Biochemist: The target is the S1 motif domain of DNA-directed RNA polymerase subunit Rpo7 from Saccharolobus solfataricus.

Target sequence: QEVVEGEVLQVDNYGIFVNLGPMDGLVHISQITDDTLKYDNVRGIIFGEKSKKVIQKGDKVRARVISVASTVTGRLPRIALTMR

Starting antibody Fv, numbered sequentially along each chain: VH: EVQLVESGGGLVQPGGSLRLSCAASGFTFSNFFMNWVRQAPGKGLEWVGEIRPKALSDTTHYAESVKGRFTISRDDSKNSLYLQMNSLKTEDTAVYYCARGNEIVPIGKDYGSDEIPWGQGTTVTVSS VL: DIVMTQTPLSLSVTPGQPASISCKSSQSMDSTFGGVNINWVLQKPGQSPQRLIYEVSNRDSGVPDRFSGSGSGTDFTLKISRVEAEDVGVYYCMQMYGDSTFGQGTKLEIK

Predicted starting complex, target first:
Amino acid sequence: QEVVEGEVLQVDNYGIFVNLGPMDGLVHISQITDDTLKYDNVRGIIFGEKSKKVIQKGDKVRARVISVASTVTGRLPRIALTMR
Amino acid sequence: EVQLVESGGGLVQPGGSLRLSCAASGFTFSNFFMNWVRQAPGKGLEWVGEIRPKALSDTTHYAESVKGRFTISRDDSKNSLYLQMNSLKTEDTAVYYCARGNEIVPIGKDYGSDEIPWGQGTTVTVSS
Amino acid sequence: DIVMTQTPLSLSVTPGQPASISCKSSQSMDSTFGGVNINWVLQKPGQSPQRLIYEVSNRDSGVPDRFSGSGSGTDFTLKISRVEAEDVGVYYCMQMYGDSTFGQGTKLEIK
Repeated sequence: QEVVEGEVLQVDNYGIFVNLGPMDGLVHISQITDDTLKYDNVRGIIFGEKSKKVIQKGDKVRARVISVASTVTGRLPRIALTMR
Repeated sequence: EVQLVESGGGLVQPGGSLRLSCAASGFTFSNFFMNWVRQAPGKGLEWVGEIRPKALSDTTHYAESVKGRFTISRDDSKNSLYLQMNSLKTEDTAVYYCARGNEIVPIGKDYGSDEIPWGQGTTVTVSS
Repeated sequence: DIVMTQTPLSLSVTPGQPASISCKSSQSMDSTFGGVNINWVLQKPGQSPQRLIYEVSNRDSGVPDRFSGSGSGTDFTLKISRVEAEDVGVYYCMQMYGDSTFGQGTKLEIK
């Protein structure tokens, strides 16, 4: 439920990975916005057709924590984020 | 200095065709969305359409009133924007402006703090 | 398309007095990705249009601070704290989310 700020580590067709400092989170593409989103795998970006904005590695983003899931032993916790 | 200069306007009969040009200078043309906007005599501003930068495959979008009749194109090597107008109607009579749109902007930044220039316009008159 | 509706369509203002122009969008702009791309554009008599305000409330370089923009959702406002003679012209609100659209324009005159 908390709003956090992080840096985009990686952009994929299913969403973005965001560094929150001590840990990482995932914003699934359905949790980014209502805009029509296009993924460009050559450039590693997601483009919003209506807003005319992009998300790329290194961008600062704000997101809300949806859930924190325990992971398999020896792996970092998974954090699900939303930007909606 | 950023400049946009439209040309190619004139008198044309209904059903005719005309091609407008816009020469751009003073900025990296290929990075910007570009727009055509028109203003009929005594009327307000009406958006005609846009063309996206090369990084977004130069795709185009049009106002419903011109869709299917007008085609926007760009030539980044010449810093030029074009409007091909076919099947012209008397209601297409207007001053046509070239306007620089947004640059592609990362989500964490404002759309643009720089002035977005408009050209001086070129007049198209469609009448018998 | 998003319809932008301006009120009033005409204003007659005594120099030095404030002016306010309203712009209402046909759908909420709150859901736009990365910000609200609402601009205010002025067309002075005999001139090409020029942008005054971008992204609701940000003044362009060289625009006097007597101009301010505000709003959210469907309701946006341009205010001029003290109207001057050079402010005469037609003011348009413009949305740039998806296909762009303009309001009808508000003609500002000096009384």

Structural biologist: Every structure and binding outcome here is computed, not measured.

Biochemist: Does the binder attach better after light T32D?

Structural biologist: No, it is predicted to attach about as before. In CDR-L1, light Thr32 has no stable target contact. Aspartate rests against target Thr33 but also approaches the negative Asp34, so the effects may cancel. The starting design remains the incumbent.

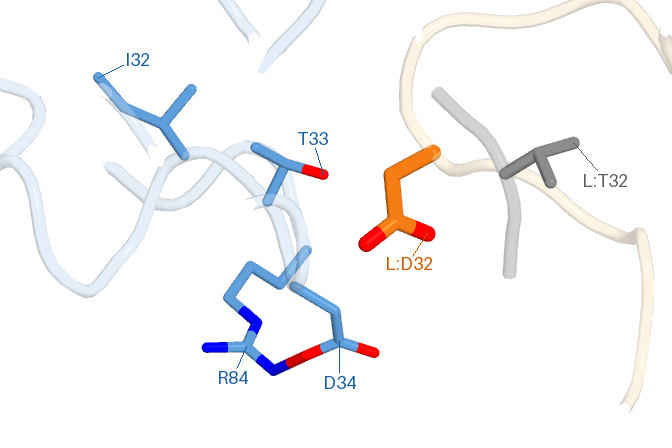
Light T32D near target Thr33 and Asp34, with the old binder overlaid on the new pose, the old side chain gray, the new one orange and target residues blue. Here and below, any dashes link polar atoms that lie close in one sampled model; the discussion ignores those that don't recur across predictions.

Biochemist: Is light Y97H tolerated without loss of affinity?

Structural biologist: No, predicted affinity falls. Light Tyr97 in CDR-L3 lies against target Lys50 and Ser51. The histidine candidate cannot be placed reliably, so its contacts offer no explanation. Tyrosine stays.

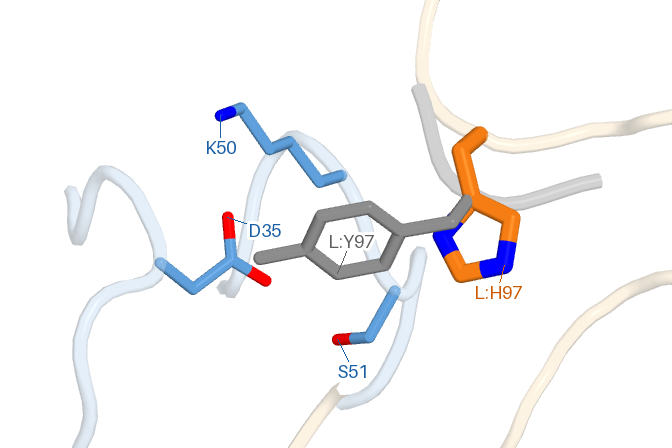
Light Y97H with target Asp35, Lys50 and Ser51.

Biochemist: Does light F33L improve affinity?

Structural biologist: No, computed affinity is steady, and the incumbent stands. Light Phe33 in CDR-L1 covers target Ile32, Thr33, Ser51, Lys53 and Ile55. Leucine loses both isoleucines but makes a backbone hydrogen bond to target Lys53, suggesting the ring is dispensable.

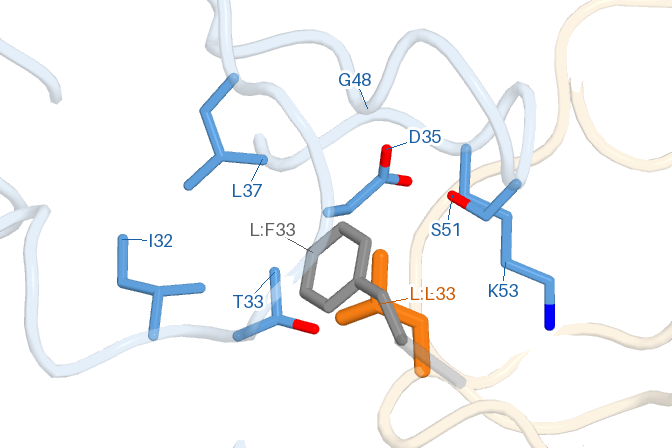
Light F33L with target Ile32, Thr33, Ser51 and Lys53.

Biochemist: Should light S31K count as a gain-of-binding mutation?

Structural biologist: Yes, it gains predicted binding and becomes the incumbent. Neither residue at this CDR-L1 position holds a lasting target contact, and heavy Tyr111 loses its packing against target Ser51, so contacts don't explain the gain. Longer-range attraction to target Asp34 is one possibility.

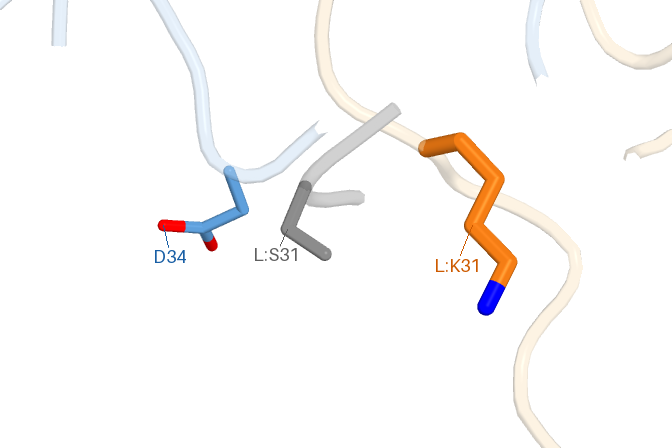
Light S31K with target Asp34.

Biochemist: Is the light M96D candidate a poorer binder than the incumbent?

Structural biologist: No, it is modelled as equivalent, and isn't kept. Light Met96 in CDR-L3 only grazes target Lys50 and Lys52. Aspartate forms a salt bridge with the latter, but heavy Val105 loses its contacts with target Lys53 and Val54, perhaps offsetting that.

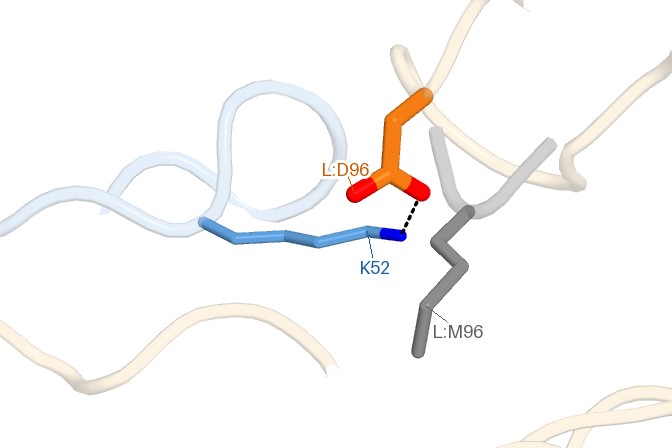
Light M96D with target Lys52.

Biochemist: Might heavy Y111R bind more poorly?

Structural biologist: Yes, poorer binding is expected, so tyrosine stays. Heavy Tyr111 in CDR-H3 hydrogen-bonds to the backbone of target Ser51 and leans on target Lys53. Arginine keeps the bond but puts a positive charge beside that lysine, which probably repels it.

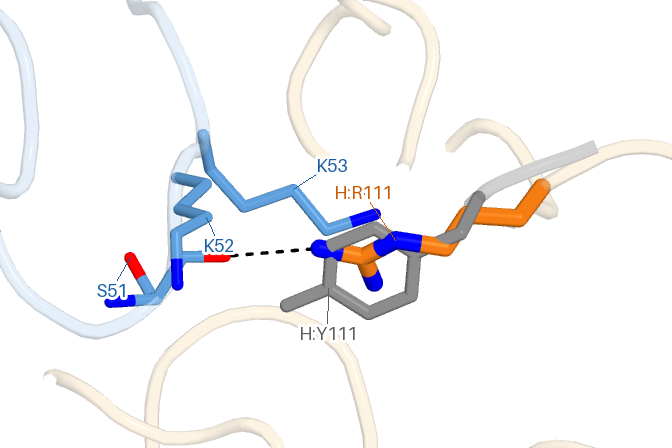
Heavy Y111R with target Ser51, Lys52 and Lys53.

Biochemist: After heavy F33D, does the binder attach better?

Structural biologist: No, it is predicted to attach less well, and the mutation is dropped. Heavy Phe33 in CDR-H1 sits against target Phe47 and Lys52. Aspartate trades that packing for a salt bridge to the lysine, while heavy Arg52 loses its bridge to target Glu49. The new charge pair apparently cannot repay those losses.

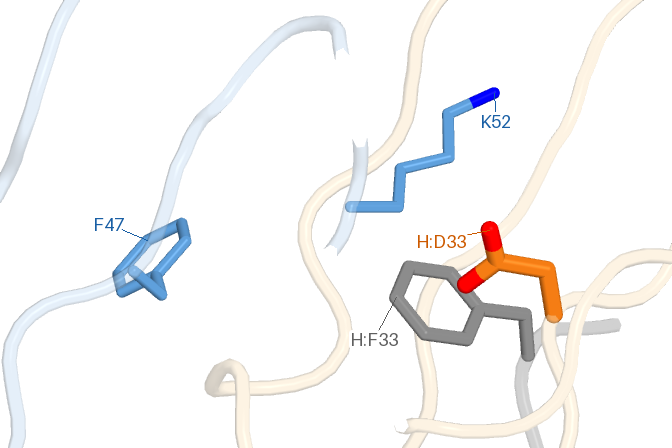
Heavy F33D with target Phe47 and Lys52.

Biochemist: Is heavy E50Q/K109E with light F33D/G98D tolerated?

Structural biologist: Not quite: predicted affinity slips slightly, so the incumbent stays. Heavy Glu50 in CDR-H2 gives up its salt bridge to target Lys52, while heavy 109 in CDR-H3 keeps its backbone bond to target Lys53. Light Asp33 exchanges broad packing for a salt bridge to target Lys53 and a hydrogen bond to Thr33. Light 98 in CDR-L3 loses its backbone bond to target Lys50. The pose also shifts, and no single mutation can be blamed.

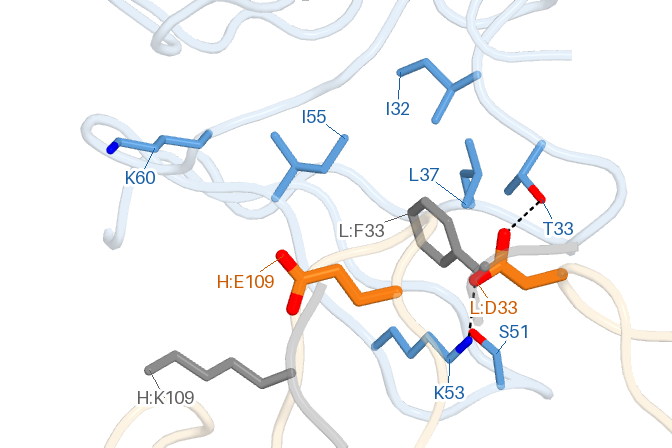
Light F33D and heavy K109E with target Thr33, Lys53 and Lys60.

Biochemist: Does heavy Y111E improve affinity?

Structural biologist: No, computed affinity drops, and tyrosine is retained. Glutamate loses the bond to target Ser51 and scarcely reaches Lys53. With both charges faring worse, tyrosine's shape and packing seem to be what matter.

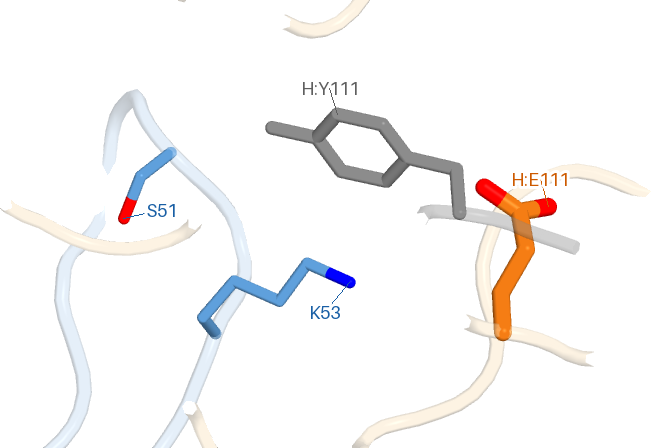
Heavy Y111E with target Ser51 and Lys53.

Biochemist: Is heavy G101Y with light T32D/F33N/Y97W a gain-of-binding candidate?

Structural biologist: Yes, it gains predicted binding, and all four mutations carry forward. Light 32, previously touching only target Thr33, adds backbone hydrogen bonds to Thr33 and Asp34 and a salt bridge to Arg84. Light Asn33 replaces the ring's packing with hydrogen bonds to the backbone of target Ile32 and Met83. Light Trp97 keeps tyrosine's contacts and adds target Asp35. Heavy 101 in CDR-H3 has no stable contact either way. The credit belongs to the set.

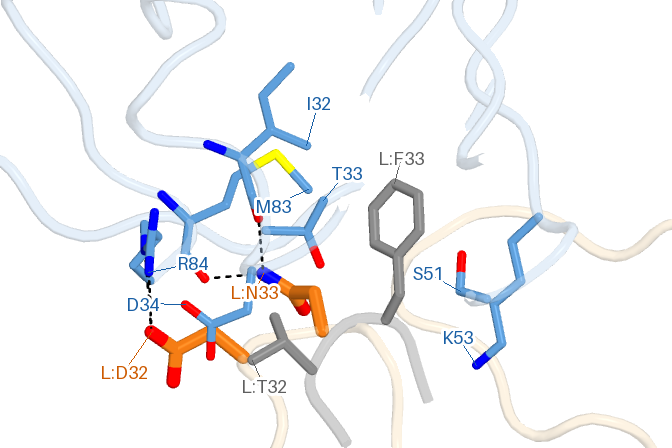
Light T32D/F33N with target Ile32, Thr33, Asp34, Met83 and Arg84.

Biochemist: Is light K31H a poorer binder than this incumbent?

Structural biologist: No, it is modelled as a better one and takes over. Lysine only brushes target Asp34, whereas histidine packs against it and forms a hydrogen bond. A compact, well-placed partner seems to suit that carboxylate better than a flexible charge.

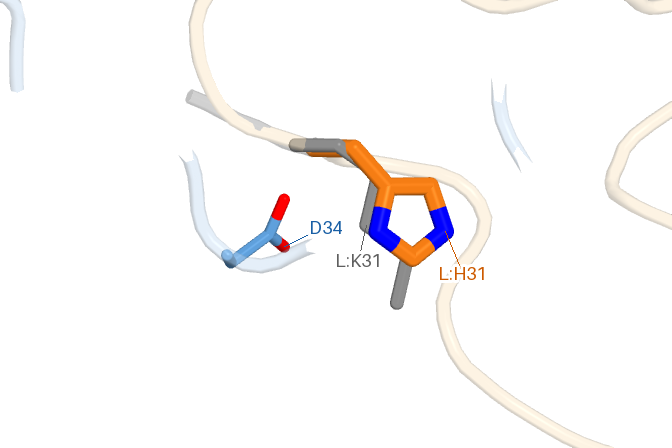
Light K31H with target Asp34.

Biochemist: Might light N33V weaken binding?

Structural biologist: No, similar binding is expected, and asparagine stays. Valine cannot make the side-chain hydrogen bonds to target Ile32 and Met83, but it nestles against target Thr33 and Ser51, which may compensate.

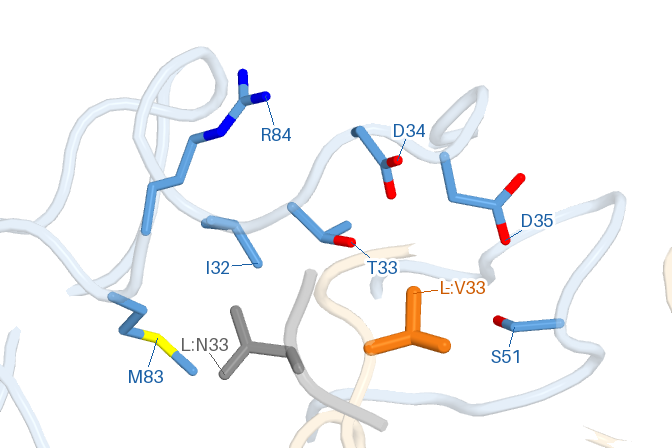
Light N33V with target Ile32, Thr33, Ser51 and Met83.

Biochemist: Does the binder attach better with light N33F?

Structural biologist: No, it is predicted to attach less well, so the reversion is discarded. The ring regains broad packing, including target Ile32, Leu37 and Ile55, but asparagine's side-chain bonds vanish and heavy Ile107 loses target Ile32 and Thr33. In this setting, its bulk may hinder the neighbouring CDR-H3.

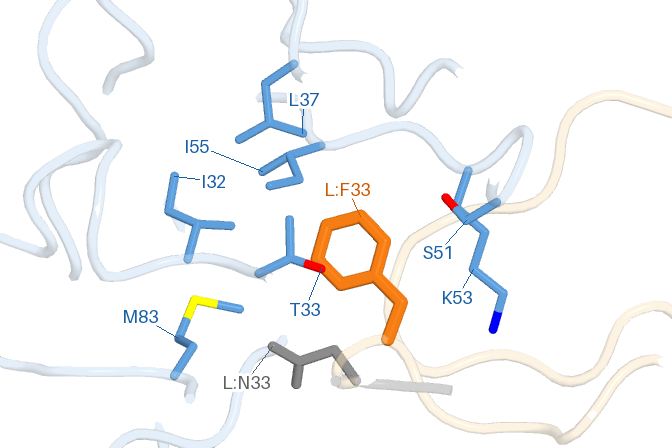
Light N33F with target Ile32, Thr33, Leu37, Ile55 and Met83.

Biochemist: Is heavy E50Q alone tolerated without loss of affinity?

Structural biologist: No, computed affinity declines, and glutamate stays. Glutamine still touches target Lys52 but cannot form the salt bridge. Since the two side chains are similar in size, the charge is probably what counts.

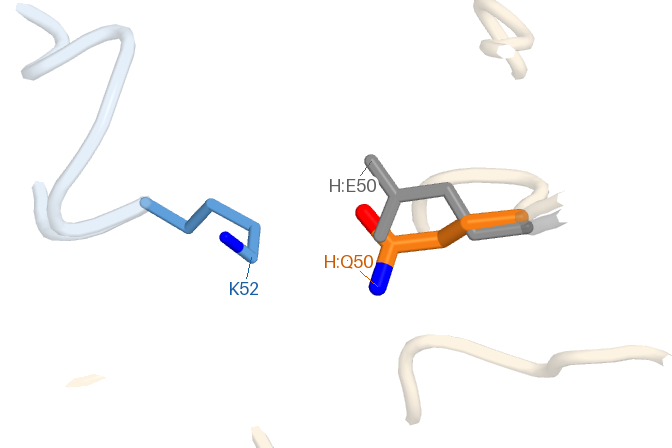
Heavy E50Q with target Lys52.

Biochemist: Does heavy A55W raise affinity?

Structural biologist: No, predicted affinity holds level, and alanine remains. Tryptophan keeps this CDR-H2 position's backbone bond to target Arg43 and adds packing on Arg43, Ile45 and Val54. However, hydrogen bonds from heavy Ser57 to target Arg43 and from light Asn33 to target Met83 disappear, possibly cancelling the benefit.

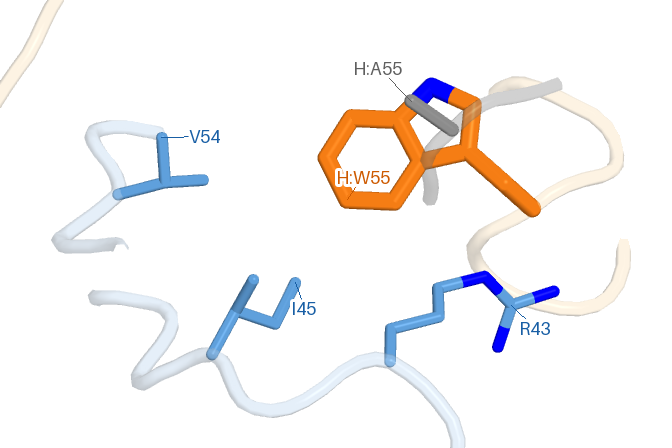
Heavy A55W with target Arg43, Ile45 and Val54.

Biochemist: On the present incumbent, is heavy Y111R a gain-of-binding mutation?

Structural biologist: No, it again loses predicted binding and is set aside. Arginine preserves tyrosine's contacts with target Ser51 and Lys53, and light Glu55 even gains a salt bridge to that lysine. Repulsion between the arginine and the lysine remains a plausible cost.

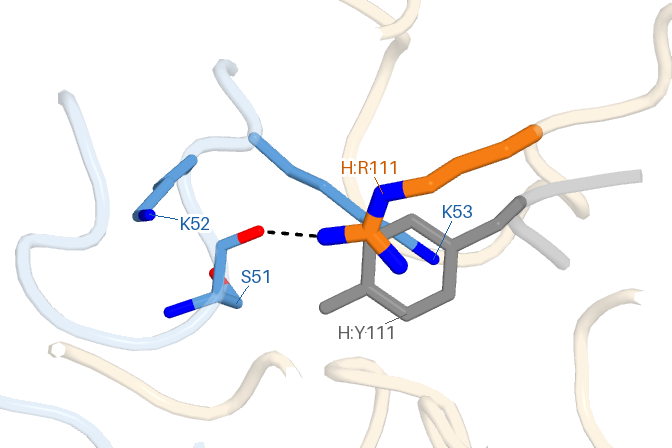
Heavy Y111R with target Ser51, Lys52 and Lys53.

Biochemist: Is heavy R52F/Y111E with light D32T/N33F a poorer binder?

Structural biologist: Yes, it is modelled as far poorer, and nothing carries forward. Heavy Phe52 in CDR-H2 lies against target Phe47 and Lys52 but lacks arginine's bond to the Glu49 backbone. Heavy Glu111 and light Thr32 lose stable contact altogether, including the bridge to target Arg84, and light Phe33 trades hydrogen bonds for packing. The combined loss of polar anchors probably explains the fall.

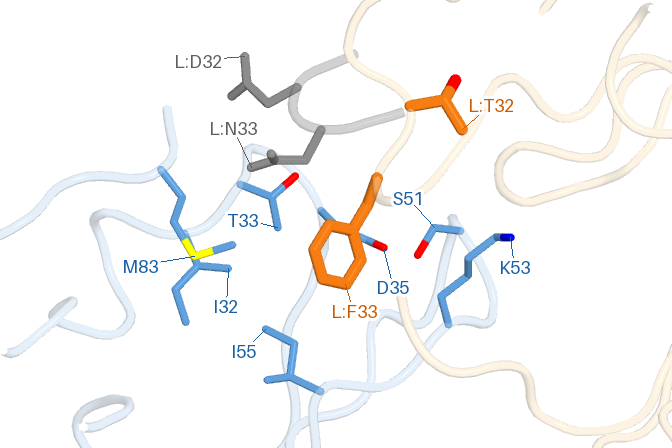
Light D32T/N33F with target Ile32, Thr33, Lys53 and Met83.

Biochemist: Might light M96D bind more poorly in the current background?

Structural biologist: Yes, poorer binding is now expected, so methionine stays. It hardly touches target Lys50, whereas aspartate again bridges to target Lys52 as light Asn33 loses its packing on target Met83. Heavy Glu50 already pairs with that lysine, so a second acid may not repay the cost of shedding its water in either background.

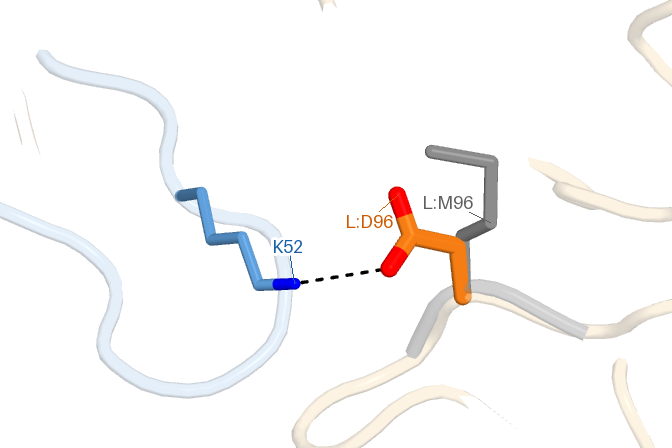
Light M96D with target Lys52.

Biochemist: Does the binder attach better after heavy A55K/I107K with light H31V/D32K?

Structural biologist: No, it is predicted to attach far less well, and the incumbent stands. Beforehand, heavy Ala55 bonds to target Arg43, heavy Ile107 fits against target Ile32, Val54 and Ile55, and light His31 and Asp32 hold target Asp34 and Arg84. No reliable pose emerges afterwards. Added lysines could be unwelcome near arginines and a hydrophobic patch, but that is conjecture.

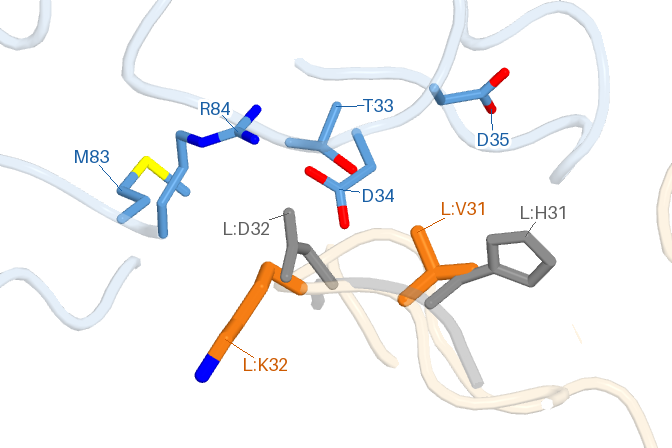
Light H31V/D32K with target Thr33, Asp34 and Arg84.

Biochemist: Which candidate is best overall?

Structural biologist: The one carrying heavy G101Y and light S31H/T32D/F33N/Y97W relative to the start. Its predicted binding is far better than the starting design's, with moderate confidence in the interface.

Its sequence: VH: EVQLVESGGGLVQPGGSLRLSCAASGFTFSNFFMNWVRQAPGKGLEWVGEIRPKALSDTTHYAESVKGRFTISRDDSKNSLYLQMNSLKTEDTAVYYCARYNEIVPIGKDYGSDEIPWGQGTTVTVSS VL: DIVMTQTPLSLSVTPGQPASISCKSSQSMDHDNGGVNINWVLQKPGQSPQRLIYEVSNRDSGVPDRFSGSGSGTDFTLKISRVEAEDVGVYYCMQMWGDSTFGQGTKLEIK

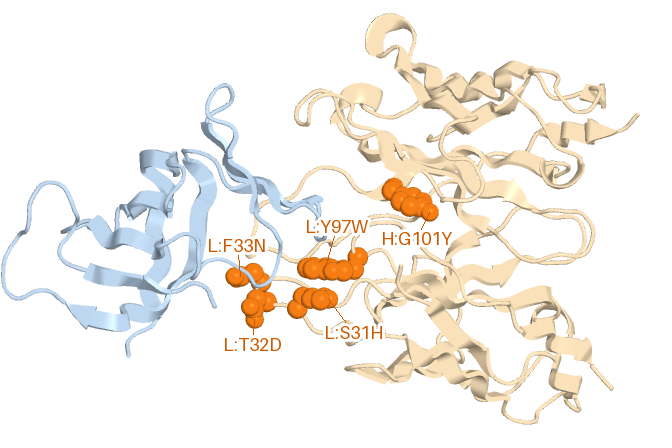
The final complex, with the target pale blue, the binder pale orange and side chains that differ from the start as orange spheres.

Biochemist: What does this target want from a binder?

Structural biologist: The predictions favor a close fit along target Lys50 to Ile55. Heavy Val105 and Ile107 pair with the backbone of target Val54 and supply hydrophobic packing. Target Lys52 is best served by an acid at heavy 50 and an aromatic ring at heavy 33, while target Ser51 and Lys53 suit tyrosine at heavy 111. A large aromatic at light 97 appears to suit target Lys50 and Ser51.

At the target loops bearing Asp34 and Arg84, they favor histidine at light 31 and a compact residue such as asparagine or valine at light 33, alongside aspartate at light 32, whose support comes only from combined mutations.

They argue against arginine or glutamate at heavy 111, neutralizing heavy Glu50, histidine at light 97, and restoring phenylalanine to the remodelled CDR-L1. Nor is an extra acid automatically useful on this lysine-rich surface: aspartates at heavy 33 and light 96 both form salt bridges without improving predicted binding.